A nanobody against a phage cold-shock domain protein

The surface covered by this nanobody was a stretch of β-strands with exposed aromatic side chains, bordered by loops bearing acidic residues. It belonged to a CSD (cold-shock domain) protein from an uncultured Caudovirales phage. Every structure here came from a model, and effects on binding were predicted by scoring those interfaces, never measured.

Target sequence: MSDLEVYSGEVVWFHVEYGYGFITWQKDGVDQPDMFAHFSDIVLEGFKLLKAGQQVTFSLGTNNEGRPKATDIRIVG

Starting nanobody: QVQLQESGGGLVQPGGSLRLSCAASGSIFGISNLGWYRQPPGKQREWVATISRRGKPQYADSVKGRFAISRDNAKNTVYLQMNDLKPEDTAVYYCNAESPDFESWGQGTQVTVSS

In silico complex, binder last:
């Protein structure tokens, strides 16, 4: 069975105090609206945060308010 | 950080239209995302629409094709044009701003869609 589709993107900003930020990304070469990223979706040991300019991979999901969000966010390189 | 104030809510019949406005106390030019949420009576708050700094909108499936979000940086205002309103659109509508330095919410404006 294949896993969920994985996308690449770059962190635009991340608000450490509120624990969320946004990732710029493309789908099939087409620019997409920035993707919401919450700290709880970051796959990282220790303190979970992102920094502007970091390259990431992620899958698509929705939060409890119905807004699209990144899931399984992993920092690449 | 900016303060946000919604206006334009009211009572409207099904199939009607309303335009919500959200006035900011300062410049919205640099704000990354402006959006609208709503809280129906007795239910959890739900996301309605977001518009990026670059002007790219996103919509919840339940409002696509009926609602249009826009931002006017010169007037420091974000709008929600709501067409073909339905009873299930009844809610308090909140404006929201997301920026690297702050997050802001308005006080809300009531929209009631009643036959």
């Amino acid at each position: 069975m294949s896993d969920l589709e994985v996308y690449s993107g770059e962190v635009v900003w991340f608000h450490v105090e509120y624990g969320y930020g946004f990732i710029t990304w493309q789908k099939d070469g087409v620019d997409q609206p920035d993707m919401f990223a919450h700290f709880s979706d970051i796959v990282l040991e220790g303190f979970k945060l992102l920094k502007a300019g970091q390259q990431v991979t992620f899958s698509l999901g929705t939060n409890n308010e119905g807004r699209p969000k990144a899931t399984d966010i992993r920092i690449v390189g | 950080q900016v303060q946000l104030q919604e206006s334009g809510g009211g009572l409207v019949q099904p199939g009607g239209s309303l335009r919500l406005s959200c006035a900011a106390s300062g410049s919205i030019f640099g704000i990354s995302n402006l959006g609208w949420y709503r809280q129906p009576p007795g239910k959890q708050r739900e996301w309605v629409a977001t518009i990026s700094r670059r002007g790219k909108p996103q919509y919840a499936d339940s409002v696509k094709g009926r609602f249009a979000i826009s931002r006017d940086n010169a007037k420091n205002t974000v709008y929600l044009q709501m067409n073909d309103l339905k009873p299930e659109d009844t809610a308090v509508y909140y404006c929201n701003a997301e920026s690297p330095d702050f997050e802001s919410w308005g006080q809300g404006t009531q929209v009631t869609v009643s036959s």

Numbering runs sequentially along each chain and follows no antibody scheme. Each round was built on, and compared with, the parent sequence, meaning the best design up to that point.

Round 1 changed glutamate 98 to glycine in the nanobody's CDR3. The glutamate had lain against the target's Tyr20 and Phe22 and formed a salt bridge with its Arg67. The variant was predicted to be far looser than the parent sequence. It could not be placed reliably on the target, probably because glycine supplies neither the charge nor the packing surface.

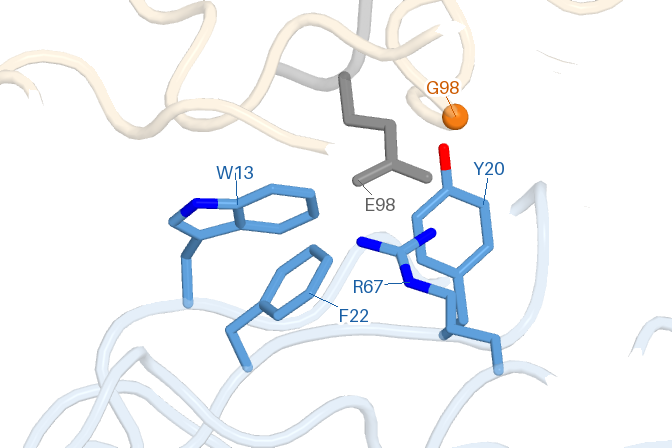
Glutamate 98 to glycine, laid onto the parent's pose near Trp13, Tyr20, Phe22 and Arg67, with the old side chain gray, the new one orange and target residues blue. Only one of the repeated predictions is pictured each time, with dashes for its possible hydrogen bonds; the text counts only contacts that most of the models share.

Round 2 combined arginine 54 to isoleucine in CDR2 with phenylalanine 102 to tryptophan in CDR3. The arginine had paired with the target's Asp31, while the phenylalanine only grazed its His15 and Tyr18. The variant was modelled as binding worse. Isoleucine made no lasting contact, tryptophan merely brushed Tyr18, and the nanobody's Glu103 stopped resting against the target's Tyr20. The lost salt bridge was a plausible cause, though neither replacement was tested alone.

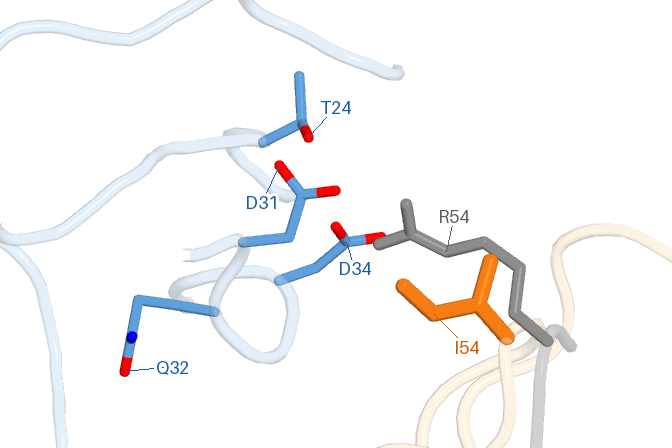
Arginine 54 to isoleucine, with target residues Thr24, Asp31, Gln32 and Asp34.

Round 3 paired glutamine 58 to histidine in CDR2 with aspartate 101 to serine in CDR3. The glutamine had rested on the target's Pro33, and the aspartate had skimmed its His15. With these replacements, the nanobody was expected to bind much less tightly. No trustworthy arrangement emerged, and either change could have been responsible.

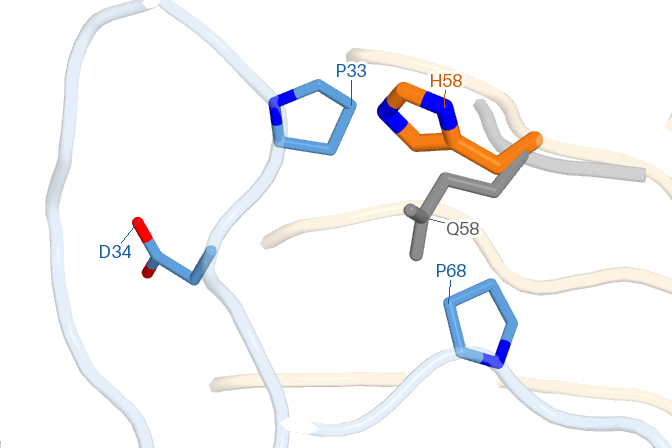
Glutamine 58 to histidine, overlaid on the parent's pose beside target residues Pro33, Asp34 and Pro68.

Round 4 changed threonine 50 to alanine in CDR2, where the threonine had only just reached the target's Arg67. Predicted binding was improved, and this became the parent sequence. Alanine made no steady contact, and the nanobody's Glu103 lost its packing against the target's Tyr20 while keeping the hydrogen bond. The contacts did not explain the gain.

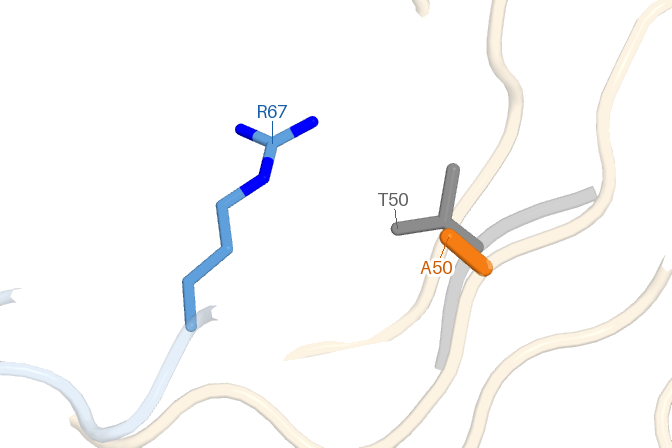
Threonine 50 to alanine, beside the target's Arg67.

Round 5 changed proline 100 to aspartate in CDR3. The proline had sat against the target's Trp13. The model put this variant far below the parent sequence in binding strength. Aspartate still met Trp13, but the hydrogen bond from the nanobody's Glu103 to the target's Tyr20 disappeared. A carboxylate suits an indole face poorly, and removing proline may also have loosened the loop.

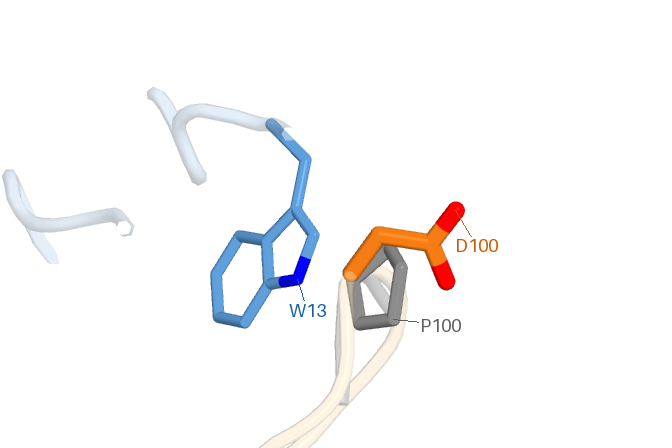
Proline 100 to aspartate, beside the target's Trp13.

Round 6 changed glutamine 58 to tyrosine, at the CDR2 contact with the target's Pro33. The variant was predicted to bind the target much worse, and its position in the complex was uncertain. Aromatic rings often stack well on proline, but there may have been too little room for one here.

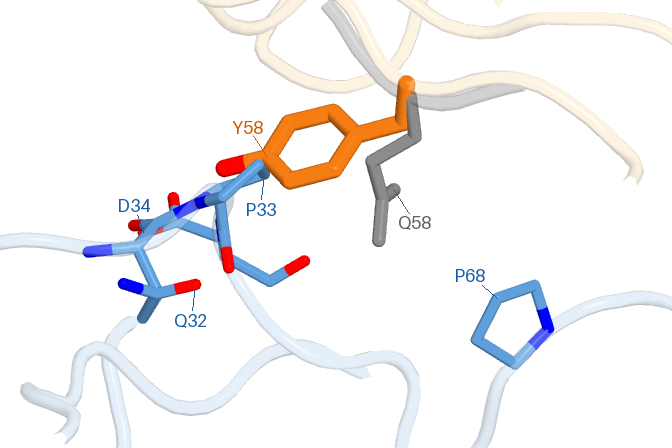
Glutamine 58 to tyrosine, overlaid on the parent's pose with target residues Gln32, Pro33, Asp34 and Pro68.

Round 7 changed serine 99 to valine, at a CDR3 position that had only glanced off the target's Trp13. With valine, the nanobody was expected to bind far less tightly. The new side chain brushed Trp13 and Tyr20. The nanobody's Arg53 gained a salt bridge to the target's Asp34, but its Glu103 lost the hydrogen bond to Tyr20. A β-branched residue may have distorted the loop.

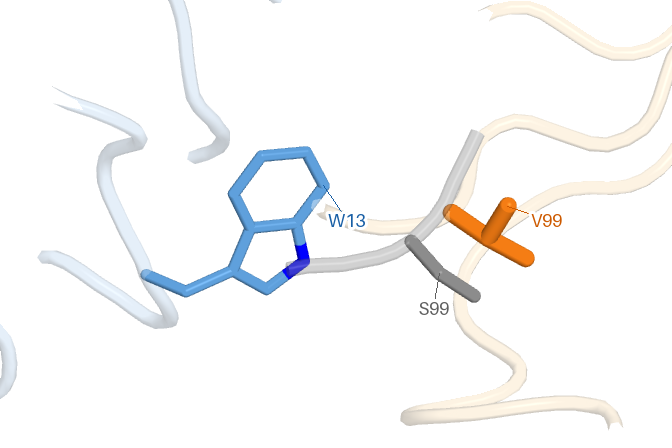
Serine 99 to valine, near the target's Trp13.

Round 8 changed proline 100 to valine, again where CDR3 leaned on the target's Trp13. Computed binding was impaired. Valine kept the contact and cost less than aspartate had, consistent with a preference for nonpolar surface there. The remaining deficit suggested that proline's ring shape or backbone restraint also mattered.

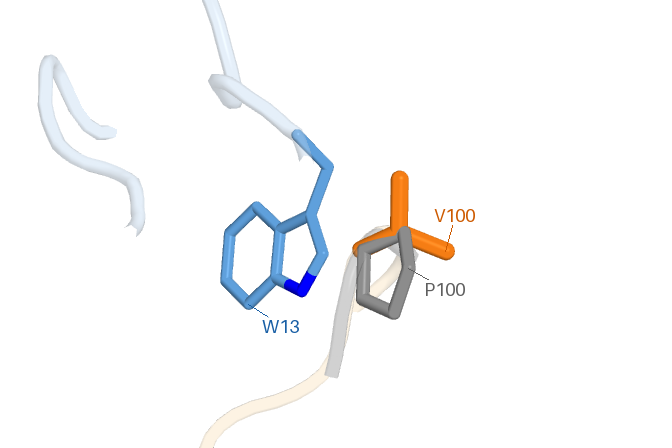
Proline 100 to valine, next to the target's Trp13.

Round 9 changed asparagine 33 to leucine in CDR1. The asparagine had lain against the target's Phe22. The variant came out as likely to be far looser than the parent sequence, with no dependable placement on the target. Leucine would seem a natural partner for phenylalanine, so the site perhaps depended on the amide's flat shape or polarity.

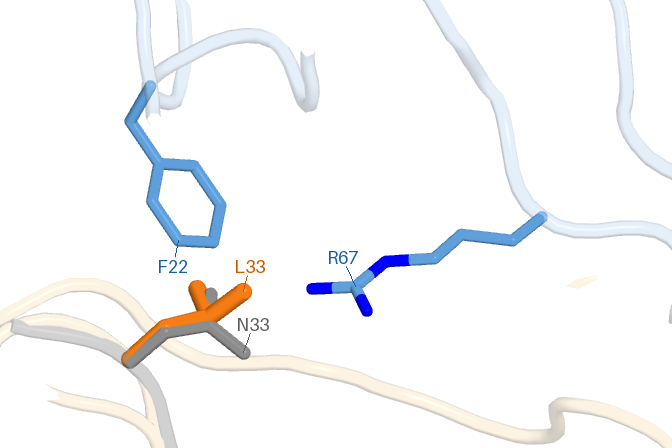
Asparagine 33 to leucine, overlaid on the parent's pose with target residues Phe22 and Arg67.

Round 10 changed glutamine 58 to aspartate, opposite the target's Pro33. This variant was predicted to bind worse. Aspartate still reached Pro33, although it brought a shorter, charged side chain to an acidic loop. Together with the tyrosine result, this suggested that a slender, neutral residue fitted best.

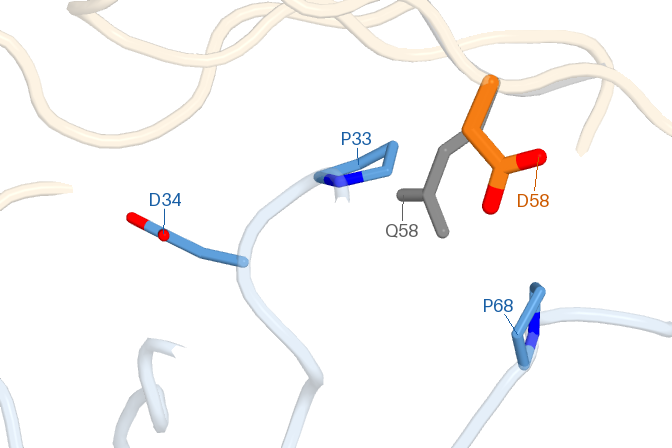
Glutamine 58 to aspartate, with target residues Pro33, Asp34 and Pro68.

Round 11 combined asparagine 33 to threonine with glutamate 103 to aspartate in CDR3. The asparagine had contacted the target's Phe22, and the glutamate had hydrogen-bonded to its Tyr20. With both replacements, much weaker binding was expected. The model found no convincing complex. Branching at position 33 or shorter reach at 103 could have been the cause, but the two effects could not be separated.

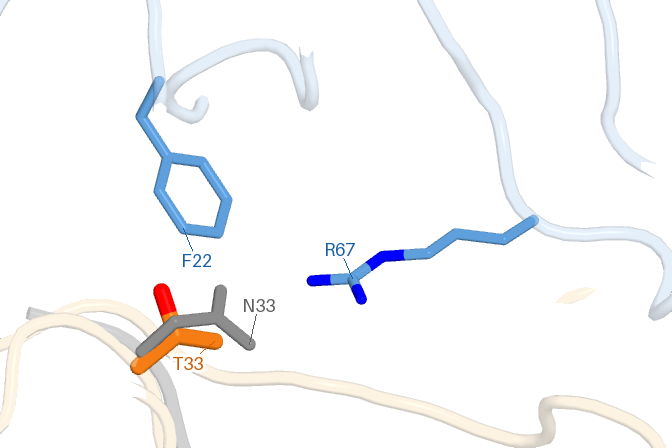
Asparagine 33 to threonine, overlaid on the parent's pose near the target's Phe22 and Arg67.

Round 12 changed glutamate 98 to lysine, reversing the charge that had paired with the target's Arg67 beside its Tyr20 and Phe22. Predicted binding was severely impaired. Lysine kept the Phe22 contact, lost Tyr20 and placed a positive charge near Arg67, while the nanobody's Lys56 picked up contact with the target's Asp31. Taken with glycine, this argued that position 98 needed both a side chain for packing and a negative charge.

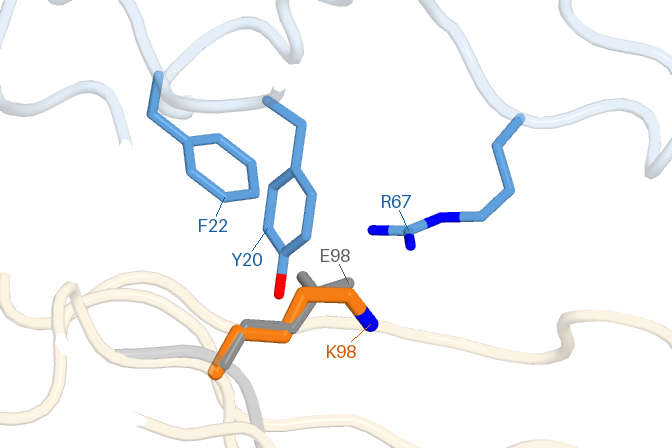
Glutamate 98 to lysine, with target residues Tyr20, Phe22 and Arg67.

Round 13 changed glutamate 103 to arginine, at the hydrogen bond to the target's Tyr20. The variant was modelled as looser than the parent sequence. Arginine lay along the target's Tyr18 and Tyr20 but made no such bond, so the added packing apparently did not replace a good acceptor for the tyrosine hydroxyl.

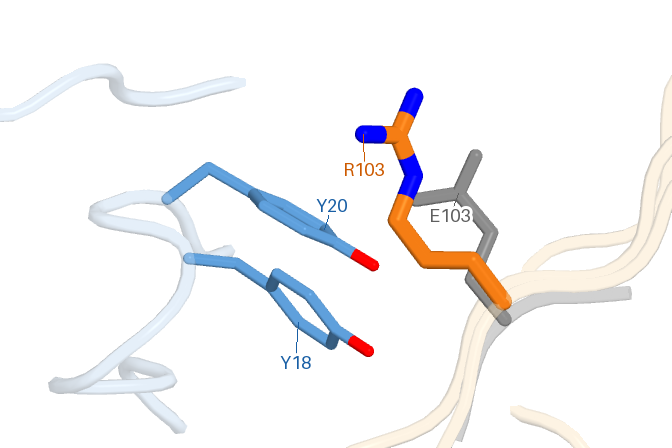
Glutamate 103 to arginine, with the target's Tyr18 and Tyr20.

Round 14 combined lysine 56 to leucine in CDR2 with serine 99 to glycine. The lysine had rested on the target's Pro33, and the serine had grazed its Trp13. The variant was predicted to bind better, and both replacements entered the parent sequence. Leucine spread across the target's Asp31, Gln32 and Pro33, while glycine lightly touched Trp13 and His15. The nanobody's Arg53 gained packing against the target's Val12 and a salt bridge to Asp34, and its Gln44 bonded to the backbone of the target's Asn64, although its Ser32 let go of Trp13. Broader packing in CDR2, a less crowded CDR3, or both could have accounted for the gain.

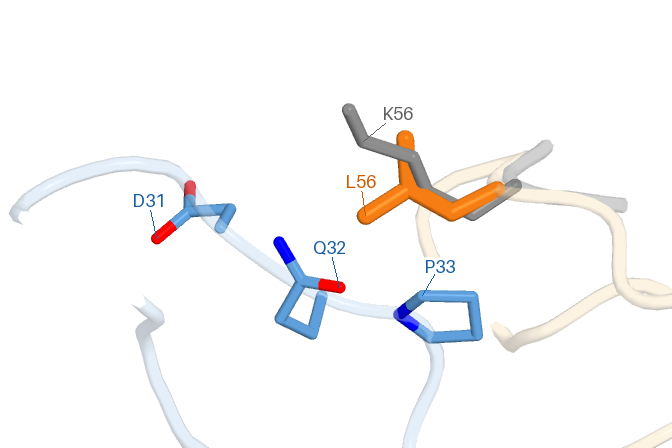
Lysine 56 to leucine, with target residues Asp31, Gln32 and Pro33.

Round 15 changed glutamate 103 to phenylalanine. In the new parent, the glutamate lay against the target's Tyr18 and Tyr20 and hydrogen-bonded to the latter. With phenylalanine, the nanobody was expected to bind less tightly. Only the packing with Tyr20 survived, and the target's Trp13 lost contact with the nanobody's Glu98 while regaining its Ser32. Again, the missing hydrogen bond seemed the likeliest cause.

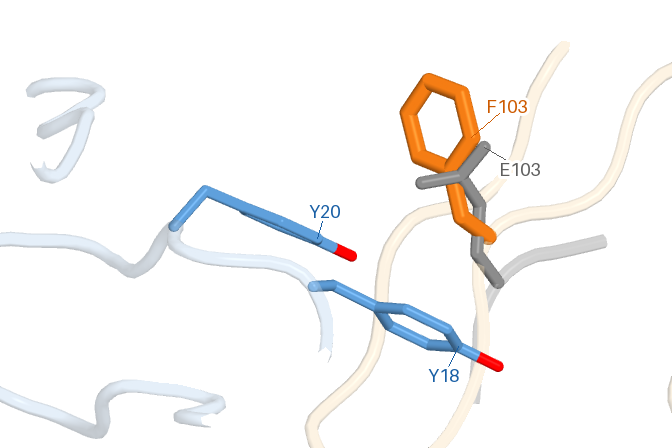
Glutamate 103 to phenylalanine, beside the target's Tyr18 and Tyr20.

Round 16 changed glutamate 103 to tryptophan, at the same contact with the target's two tyrosines. Modelled binding was impaired. The indole met the target's Tyr20 and reached Phe36, but the hydrogen bond and the Tyr18 contact were gone, as was the contact between the nanobody's Glu98 and the target's Trp13. Even a large aromatic surface apparently could not stand in for the carboxylate.

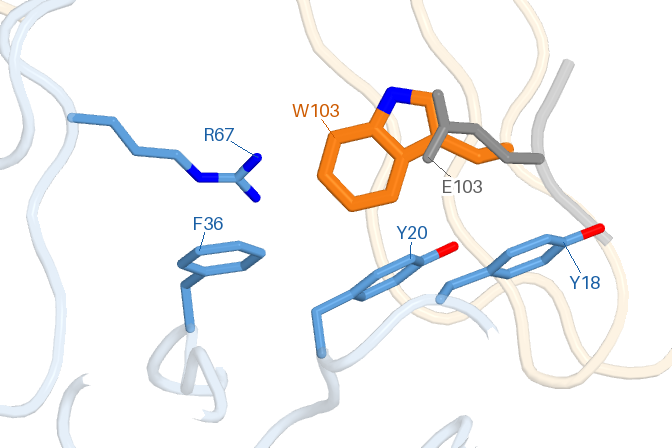
Glutamate 103 to tryptophan, with target residues Tyr18, Tyr20, Phe36 and Arg67.

Round 17 changed glycine 99 to valine, where the glycine had skimmed the target's Trp13 and His15. The prediction was for a far looser complex than with the parent sequence. Valine only brushed Trp13 and Tyr20. On the nanobody, Ser32 regained its hydrogen bond to Trp13, but Glu98 lost Trp13, Glu103 lost Tyr18, and Gln44 lost its bond to the target's Asn64. As in round 7, branching here seemed to displace neighbouring contacts.

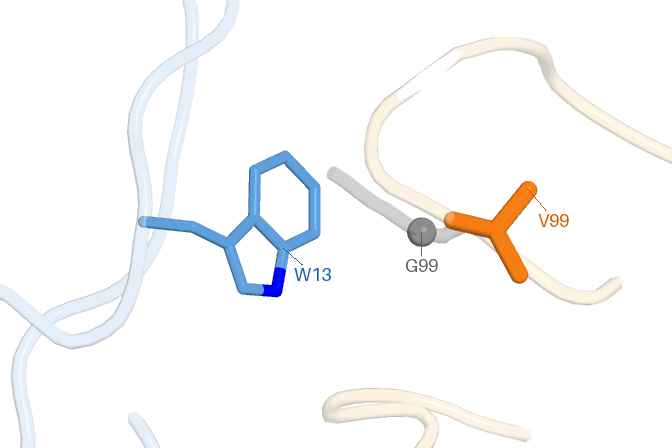
Glycine 99 to valine, near the target's Trp13.

Round 18 changed serine 52 to aspartate in CDR2, where the serine had lain against the target's Asp34. The variant was computed to bind better and became the parent sequence. Despite the nearby like charge, the aspartate kept that contact and hydrogen-bonded to the Asp34 backbone. The nanobody's Arg54 exchanged a hydrogen bond to the target's Thr24 for one to the Gln32 backbone and added a salt bridge to Asp34. The neighbouring arginines probably offset the repulsion, allowing a fuller polar network.

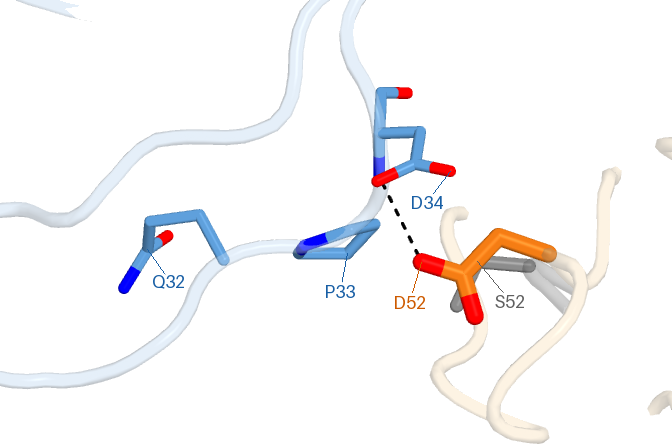
Serine 52 to aspartate, with target residues Gln32, Pro33 and Asp34.

Round 19 combined glycine 99 to isoleucine with proline 100 to glycine. The glycine had grazed the target's Trp13 and His15, and the proline had rested on Trp13. With this pair, the nanobody was expected to bind far less tightly. Both new residues made only marginal contacts. The nanobody's Glu98 lost Trp13, and its Glu103 lost Tyr18 and the hydrogen bond to Tyr20, although its Ser32 gained contacts with the target's Trp13 and Phe22. Earlier rounds made both the branching and the loss of proline plausible causes.

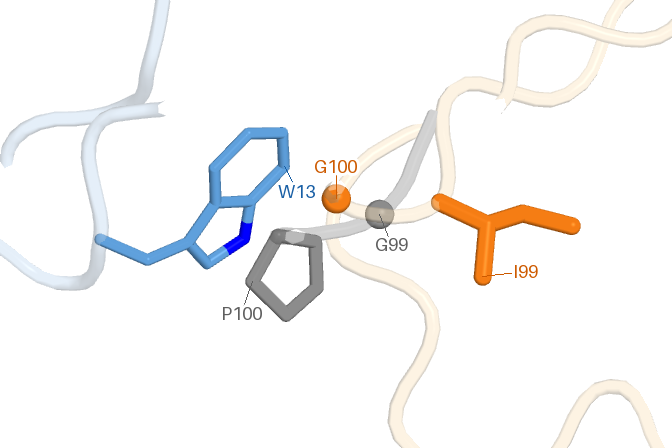
Glycine 99 to isoleucine and proline 100 to glycine, beside the target's Trp13.

The best design was therefore that of round 18, carrying threonine 50 to alanine, serine 52 to aspartate, lysine 56 to leucine and serine 99 to glycine. Its interface was modelled with confidence, and it was predicted to bind far better than the starting nanobody.

Final nanobody: QVQLQESGGGLVQPGGSLRLSCAASGSIFGISNLGWYRQPPGKQREWVAAIDRRGLPQYADSVKGRFAISRDNAKNTVYLQMNDLKPEDTAVYYCNAEGPDFESWGQGTQVTVSS

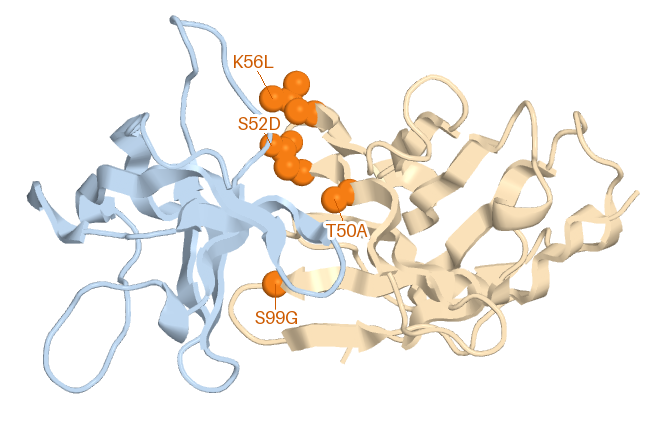
The whole final complex, with the target pale blue, the nanobody pale orange and side chains that differ from the start shown as orange spheres.

Against the target's aromatic face, the predictions favored keeping the nanobody's Glu98 for Tyr20, Phe22 and Arg67, Pro100 for Trp13, Asn33 for Phe22, and Glu103 as a hydrogen-bond acceptor for Tyr20. Position 99 did best when small, as glycine or serine. The framework's Tyr37, Arg45 and Trp47 held the target's segment from Glu65 to Pro68, though they were never varied.

Along the target's loop from Asp31 to Asp34, the favored arrangement had the nanobody's Arg53 and Arg54 meeting the acids, Asp52 bonding to the backbone, and neutral Gln58 on Pro33. Alanine was preferred to threonine at 50, and leucine served at 56, though it was tested only alongside glycine 99. The predictions argued against removing or reversing the charge at 98, branching at 99, losing proline at 100, and a ring or an acid at 58. They also discouraged trading the polar residues at 33 and 103 for hydrophobic ones simply because the target surface was aromatic.